# A nanobody against a DnaJ domain, substitution by substitution

The target is a DnaJ domain-containing protein from Gammaproteobacteria.

Target sequence: MLNERRRQESGPAKPSEDLSTAEAYALLELKKGCSPEELKRAYRRMMNRYHPDKLASKGLPEEMMRIATEKTRKIKAAYEHLRQVHSTR

Starting nanobody, numbered sequentially along the chain: EVQLVESGGGVVQPGGSLRLSCAASGSIFNVFAMAWYRQAPGKQRELVALINLFGSTDSADSVKGRFTISRVNAKDTVYLQMNSLRPEDTALYYCYMDLLLNGEDRRYWGQGTLVTVSS

Predicted complex (target, then binder):
């Protein structure tokens, strides 16, 4: 009885090696098994895609600035996660 | 629906120059990034150059100093100026855009424009 109520609201996709690991590869546009050099290069590429430029950010819609900042945060988190995954192998 | 149309490809001698252009159909105002990728026969598609919404650029080491990406202000058009072309630059060049549409990330690819560098 209790299990049916609980899983409804807090039941995101269950990770097996971590859904966050699969999501991290997807976020960095990488394949599983990439080299550390490929990982770092992908991180730089993704950060450059959304990295704010001081002068260019003037006049941009606030919504776009917030979304770019959120993407940068997620890219950093994905990179740090994959660094840990690669270091524990 | 957004469609990307590339142009400017062709045949050029080594040391020559080409300018690729890519325009999006329709009105696009929320573009996070515009880029050029290329794929040579038997190779994986690789990033050539990218320009973000803030005007910052990045390019592959193999083309630095020779290729320049740029965009036209307030338009959904991106250019790739390719100078000092080499036979190894021969590839199908794809336009790419990462944009916000209806609150979601959308990634669009063009059909490609062929660049051939040969004597």
């Amino acid at each position: 009885m209790l299990n049916e109520r609980r899983r409804q609201e807090s039941g995101p996709a269950k990770p097996s090696e971590d859904l966050s690991t699969a999501e991290a590869y997807a976020l960095l546009e990488l394949k599983k098994g990439c080299s550390p050099e490929e990982l770092k290069r992908a991180y730089r590429r993704m950060m450059n895609r959304y990295h704010p430029d001081k002068l260019a950010s003037k006049g941009l819609p606030e919504e776009m600035m917030r979304i770019a900042t959120e993407k940068t945060r997620k890219i950093k988190a994905a990179y740090e996660h994959l660094r840990q995954v690669h270091s524990t192998r | 629906e957004v469609q990307l149309v590339e142009s400017g490809g062709g045949v050029v001698q080594p040391g020559g120059s080409l300018r690729l252009s890519c325009a999006a159909s329709g009105s696009i105002f929320n573009v996070f990034a515009m880029a050029w990728y290329r794929q040579a026969p038997g190779k994986q598609r690789e990033l050539v150059a990218l320009i973000n919404l803030f005007g910052s650029t990045d390019s592959a080491d193999s083309v630095k100093g020779r290729f320049t990406i740029s965009r036209v202000n307030a338009k959904d058009t991106v250019y790739l100026q390719m100078n000092s072309l080499r036979p190894e630059d021969t590839a199908l060049y794809y336009c790419y855009m990462d944009l916000l549409l209806n609150g979601e990330d959308r990634r669009y690819w063009g059909q490609g424009t062929l660049v051939t560098v040969s004597s």

All structures and binding outcomes here are computational estimates, and none has been measured.

## CDR1, CDR2 and the target's helices

With F29S/N30F/L100I/G103L in place, the target is predicted to be engaged far better than by the starting design. The nanobody shifts its pose. In CDR1, S29 meets the target's M64, where F29 had no lasting contact, and position 30 moves from M64 to the target's L55 and L60, a natural setting for a phenyl ring. In CDR3, I100 keeps the contact with target I67 and adds M64, while L103 reaches target E63, which the glycine did not.

Unchanged residues move too. The binder's F32 trades target M64 and I67 for R49, its F54 gives up target L60 and gains K54, and its L53 finds target K58. Broader nonpolar contact may explain the gain, though no single substitution can take the credit. This variant becomes the reference.

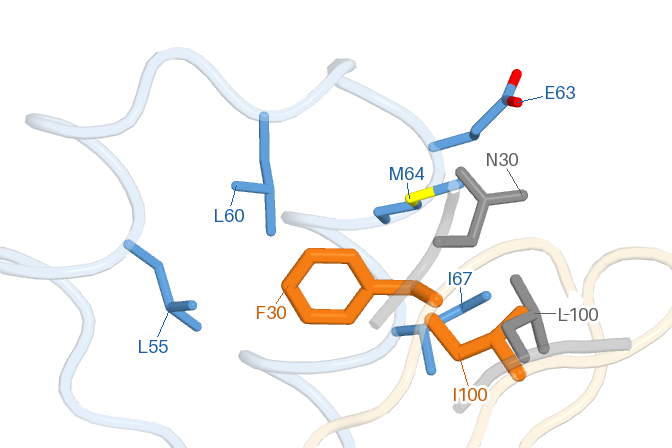
N30F and L100I near target L55, L60, M64 and I67, with old side chains in gray, new ones in orange and target residues in blue. Dashes in these pictures mark polar contacts in a single prediction; the discussion ignores those that don't recur across predictions.

In this binder, F54Y is predicted to reduce binding. The CDR2 phenylalanine lies against the target's K54, L55 and K58, and tyrosine keeps the lysines but loses the leucine. The added hydroxyl may favor a placement away from that nonpolar side chain. F54 stays.

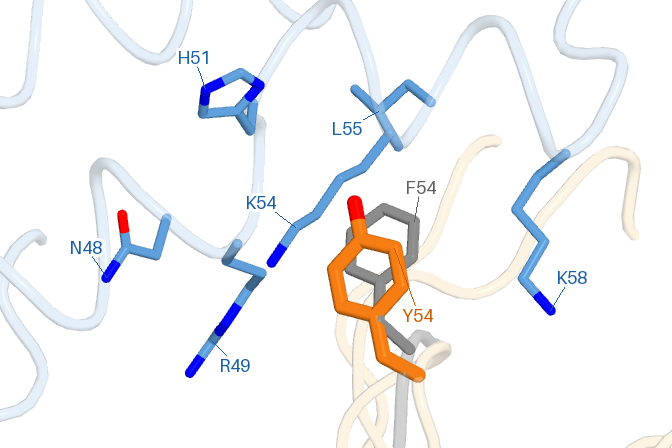
F54Y beside target K54, L55 and K58.

The F32D/F54Y/Y96Q/D98E variant is expected to bind far less strongly, and it cannot be placed reliably on the target. In the reference, the binder's F32 touches target R49, Y50, L55 and A68. In CDR3, Y96 hydrogen-bonds to target E29, and D98 forms a salt bridge with R49 and a hydrogen bond with Y50. Putting a charge in place of a well-surrounded ring is plausibly costly, but the already unfavorable F54Y is present too, and the effects cannot be separated. None is kept.

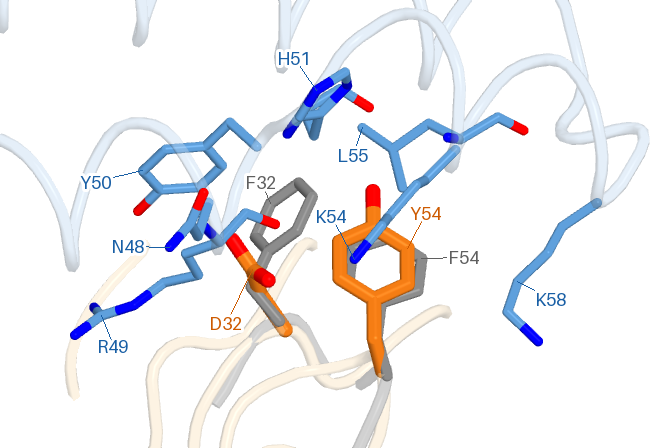
F54Y and F32D, laid onto the earlier design's pose, near target R49, Y50, K54 and L55.

With S29F in place, the modelled engagement is far worse than the reference's. Restoring the original phenylalanine removes this position's contact with target M64, and the binder's framework K64 ends up near the like-charged target R41. This reversal isolates one of the opening substitutions and shows that serine matters in this background. A small residue may let CDR1 settle against the methionine in a way that a bulky ring does not.

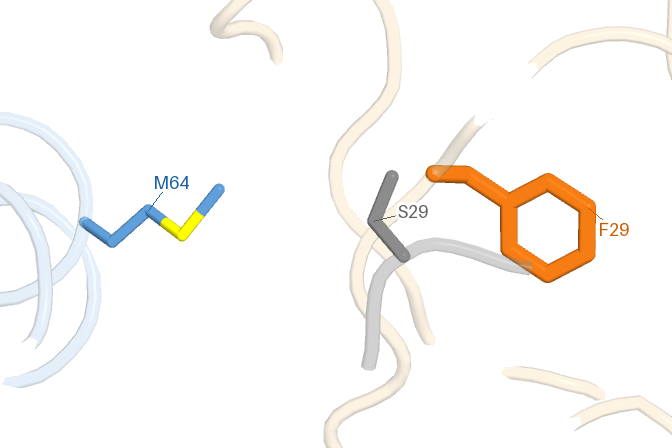
S29F beside target M64.

In this binder, A33I is expected to reduce binding sharply. The CDR1 alanine rests against the target's R49, and with isoleucine no dependable binding arrangement emerges. There may be room for a methyl group here and little else, so the alanine is retained.

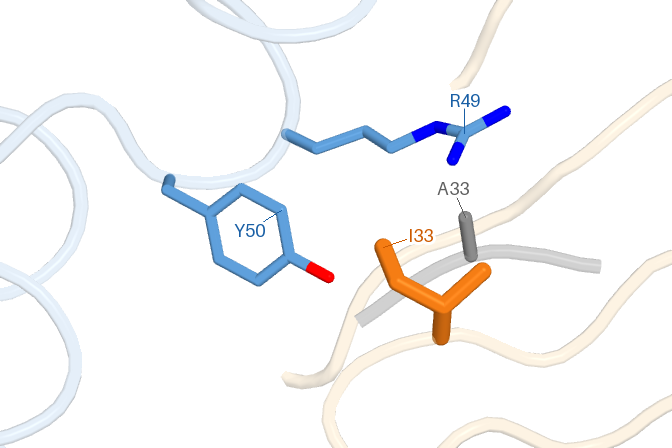
A33I beside target R49 and Y50.

The F32Y/F54I/D98E/D105S variant is predicted to bind much less strongly, and its position on the target is uncertain. It alters two of the rings that touch target L55, lengthens the acid that pairs with target R49, and removes the CDR3 acid that forms a salt bridge with target K71. Changes that look conservative can still disturb a close fit, though which matters most here is unknown. The reference is unchanged.

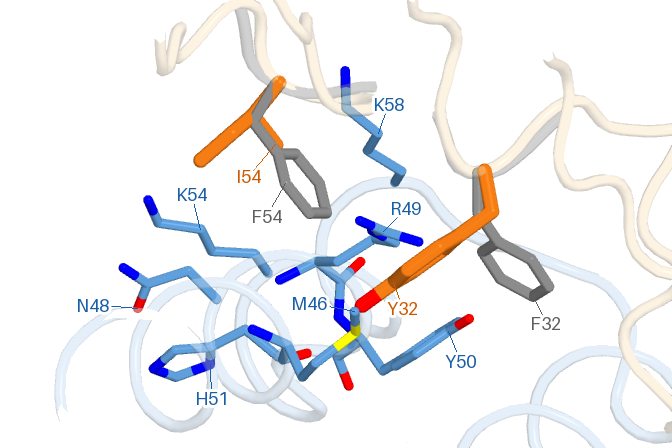
F32Y and F54I, laid onto the earlier design's pose, near target R49, Y50, K54 and K58.

## The charged rim around target E29 and R45

With F32L/D58E/Y96G/R107Q in place, the target is predicted to be engaged worse than by the reference. The pose shifts, and the binder's L32 keeps only target Y50 from the ring's former partners. In CDR2, E58 still touches target R45 but moves its salt bridge from R45 to R49. In CDR3, G96 and Q107 make no lasting contact, giving up the hydrogen bond from Y96 and the salt bridge from R107 to target E29. New contacts, including a hydrogen bond from framework Q44 to target K31, apparently do not make up the difference. The set is dropped.

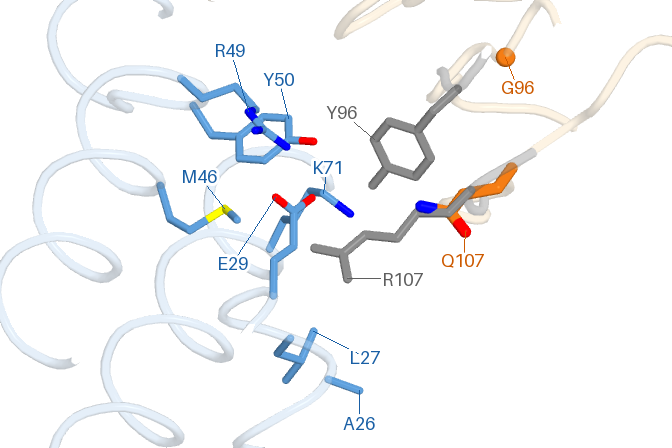
R107Q and Y96G near target A26, L27, E29 and R49.

In this binder, R107I greatly reduces predicted binding. Besides pairing with target E29, the arginine lies against L27 and hydrogen-bonds to the backbone of target A26 and L27. Short, nonpolar isoleucine does none of this, and the binder's F30 also loses target L55. The arginine's network seems worth its closeness to the positive target residues R49 and K71, and it stays. The contacts do not explain why the previous variant, which also lacks it, suffers less.

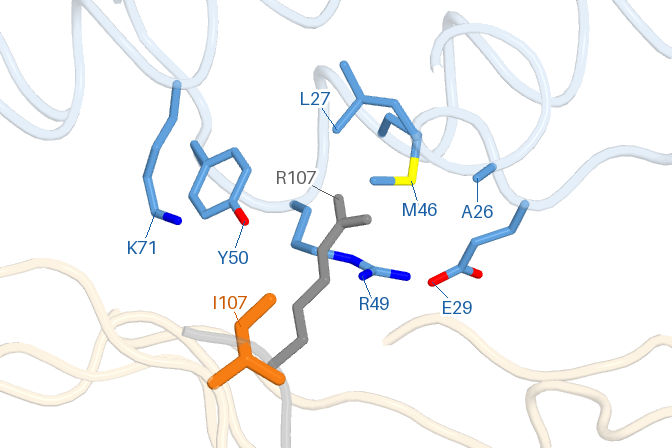
R107I near target A26, L27 and E29.

The D58H variant is predicted to bind less strongly. Histidine still touches target R45, but it is mostly neutral and loses the aspartate's salt bridge. Although the binder's D98 gains a salt bridge with target K71, the result suggests that charge pairing at position 58 is worth more than contact alone. D58 is kept.

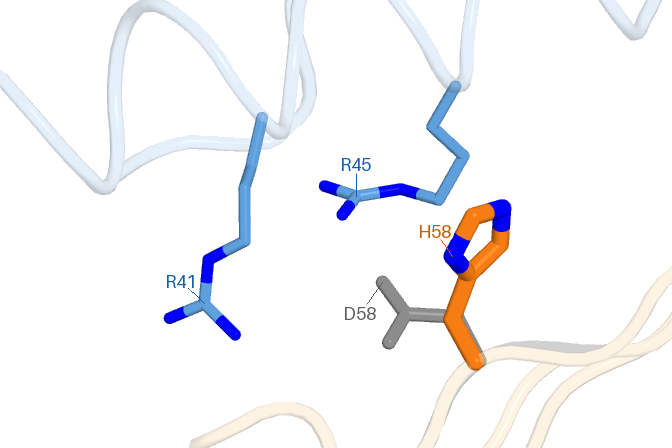
D58H beside target R41 and R45.

## CDR2 at target K58, CDR3 at target E29

With L53F in place, the computed engagement is better than the reference's. Leucine and phenylalanine at this CDR2 position both lie against target K58, so no new partner explains the gain. A flat ring may cover more of the lysine's hydrocarbon stem, or interact favorably with its positive tip. This variant becomes the reference.

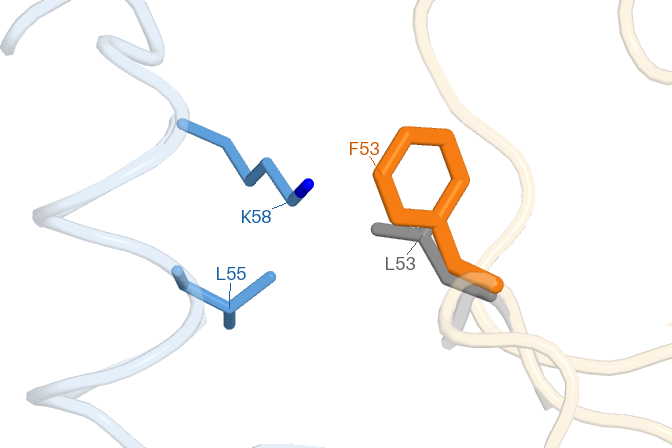
L53F beside target L55 and K58.

In this binder, R107D is predicted to reduce binding severely. Aspartate loses the salt bridge to target E29 and the hydrogen bonds to the A26 and L27 backbone, and the binder's Y96 lets go of E29 as well. Framework Y37 picks up a hydrogen bond to target R49, without rescuing the variant. An acid might seem attractive near the target's R49 and K71, but it makes no steady contact with either. R107 remains.

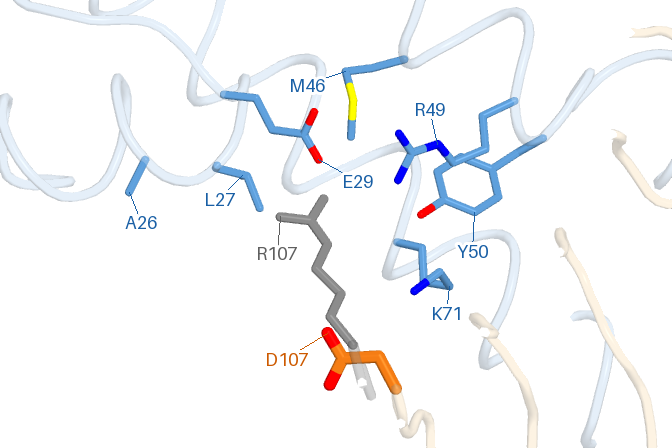
R107D near target A26, L27, E29, R49 and K71.

The N52D/L99G/I100L/R107P variant is expected to bind far less strongly. In CDR2, D52 loses the asparagine's contact with target R49. In CDR3, position 99 has no steady partner before or after, L100 keeps target M64 and I67, and proline loses all of the arginine's interactions. Given the single substitutions at 107, that loss is the leading suspect, although glycine and proline could also reshape the loop. The combination is discarded.

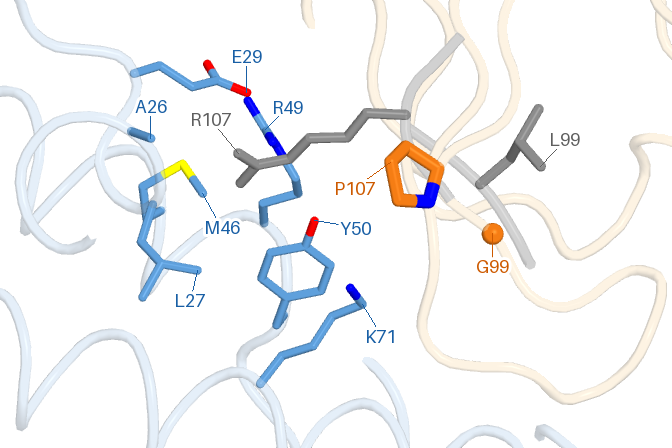
R107P and L99G near target A26, L27, E29 and R49.

## Around target R45 and R49

With A33D in place, predicted engagement is far worse than the reference's, and no convincing complex forms in the model. The alanine's neighbor is target R49, so an acid looks like a chance for a salt bridge. Yet aspartate fares as poorly as isoleucine, which points toward a limit on space that a complementary charge cannot overcome. The alanine stays.

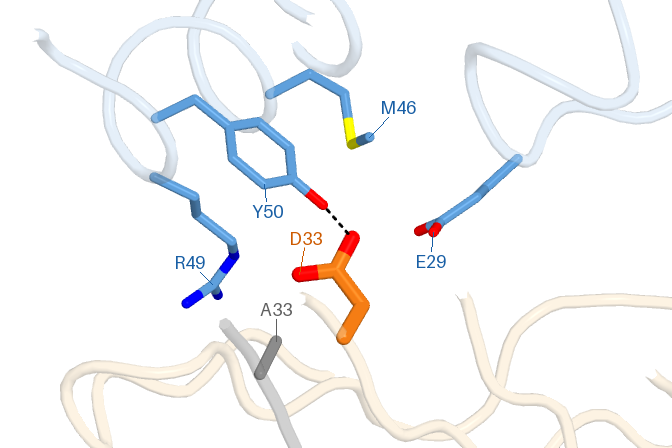
A33D near target E29, R49 and Y50.

In this binder, D58W is expected to reduce binding drastically, leaving the nanobody's placement unresolved. Tryptophan removes the charge that pairs with target R45, as histidine did, and adds much more bulk. That combination may account for the larger penalty, and the aspartate is retained.

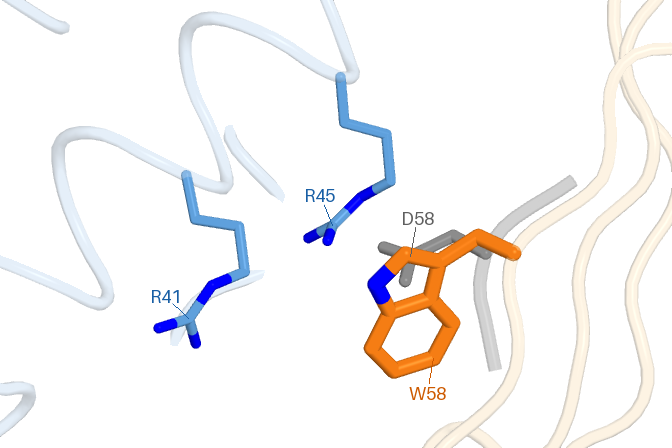
D58W, laid onto the earlier design's pose, beside target R41 and R45.

The F30Y/F32N/D58T/Y96W variant is predicted to bind much less strongly, with no trustworthy pose to inspect. It makes CDR1 more polar where the binder's F30 meets target L55 and L60 and its F32 meets R49, Y50 and A68. It also removes the acid facing target R45 and replaces the tyrosine that hydrogen-bonds to target E29. Any of these could contribute, and none is carried forward.

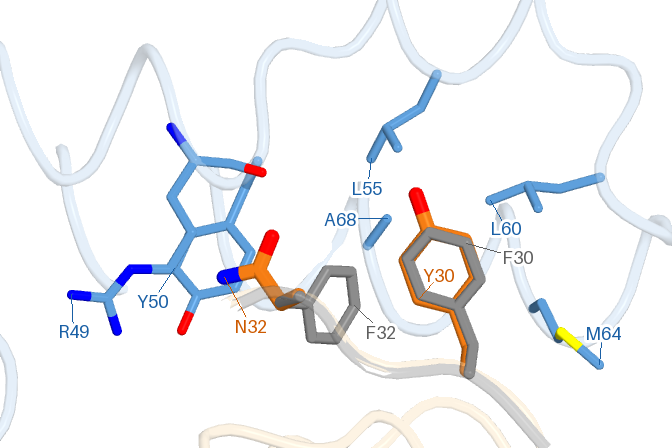
F32N and F30Y, laid onto the earlier design's pose, near target R49, Y50, L55 and L60.

With N52D in place, the target is predicted to be engaged better than by the reference. The asparagine lies against target R49, whereas the aspartate only grazes it, and the binder's D58 and R107 lose some close contact with target R45 and E29, respectively. These contacts do not explain the gain. One possibility is longer-range attraction between the new acid and this positively charged face of the target. The variant becomes the reference, showing that a substitution from an unfavorable combination can help on its own.

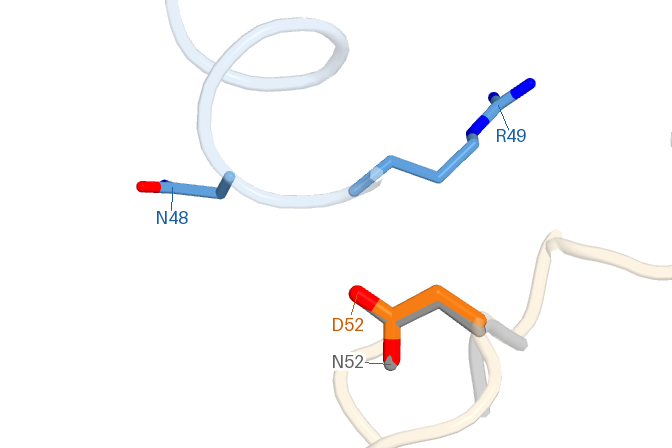
N52D beside target N48 and R49.

In this binder, A33Y causes a large predicted loss of binding, and the model finds no reliable fit. An aromatic ring can stack against an arginine such as target R49, but only if there is room. Branched, acidic and aromatic replacements all fare badly here, so their shared feature, being larger than alanine, is the simplest explanation. A33 is kept.

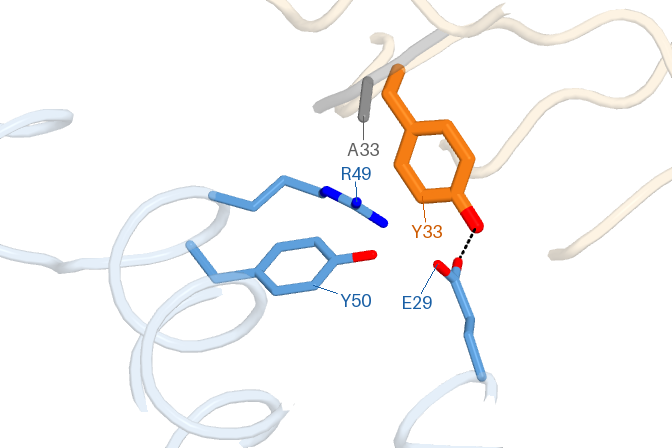
A33Y near target E29, R49 and Y50.

## The whole interface

The best design overall carries F29S/N30F/N52D/L53F/L100I/G103L. It has a confidently modelled interface and is predicted to bind far better than the starting nanobody.

Final sequence: EVQLVESGGGVVQPGGSLRLSCAASGSISFVFAMAWYRQAPGKQRELVALIDFFGSTDSADSVKGRFTISRVNAKDTVYLQMNSLRPEDTALYYCYMDLILNLEDRRYWGQGTLVTVSS

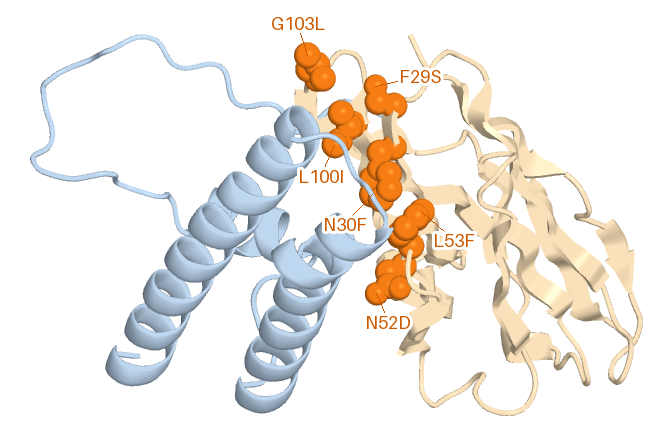
The final complex, with the target in pale blue, the binder in pale orange and side chains that differ from the start as orange spheres.

The predictions favor a binder that covers the target's helical surface with nonpolar side chains. Phenylalanines at binder positions 53 and 54 lie along the target's K54, L55 and K58 patch, and each beats the alternative tried alone. The binder's F30 covers target L55 and L60, its F32 meets R49, Y50 and A68, and its I100 and L103 cover E63, M64 and I67, though these four were changed only in groups. Small residues are preferred at two CDR1 sites: serine at 29 against target M64, and alanine at 33 against target R49.

Around that surface, the models favor complementary charges. The binder's R107 pairs with target E29 and holds the A26 and L27 backbone, while its D58 pairs with target R41 and R45. An aspartate at 52 also helps, despite little direct contact. The binder's Y96, D98 and D105 bond with target E29, R49 and K71, respectively, but their individual worth is untested. The changes to avoid, according to these predictions, are added bulk at binder positions 29 or 33, a hydroxyl on the ring at 54, and loss of the aspartate at 58 or the arginine at 107.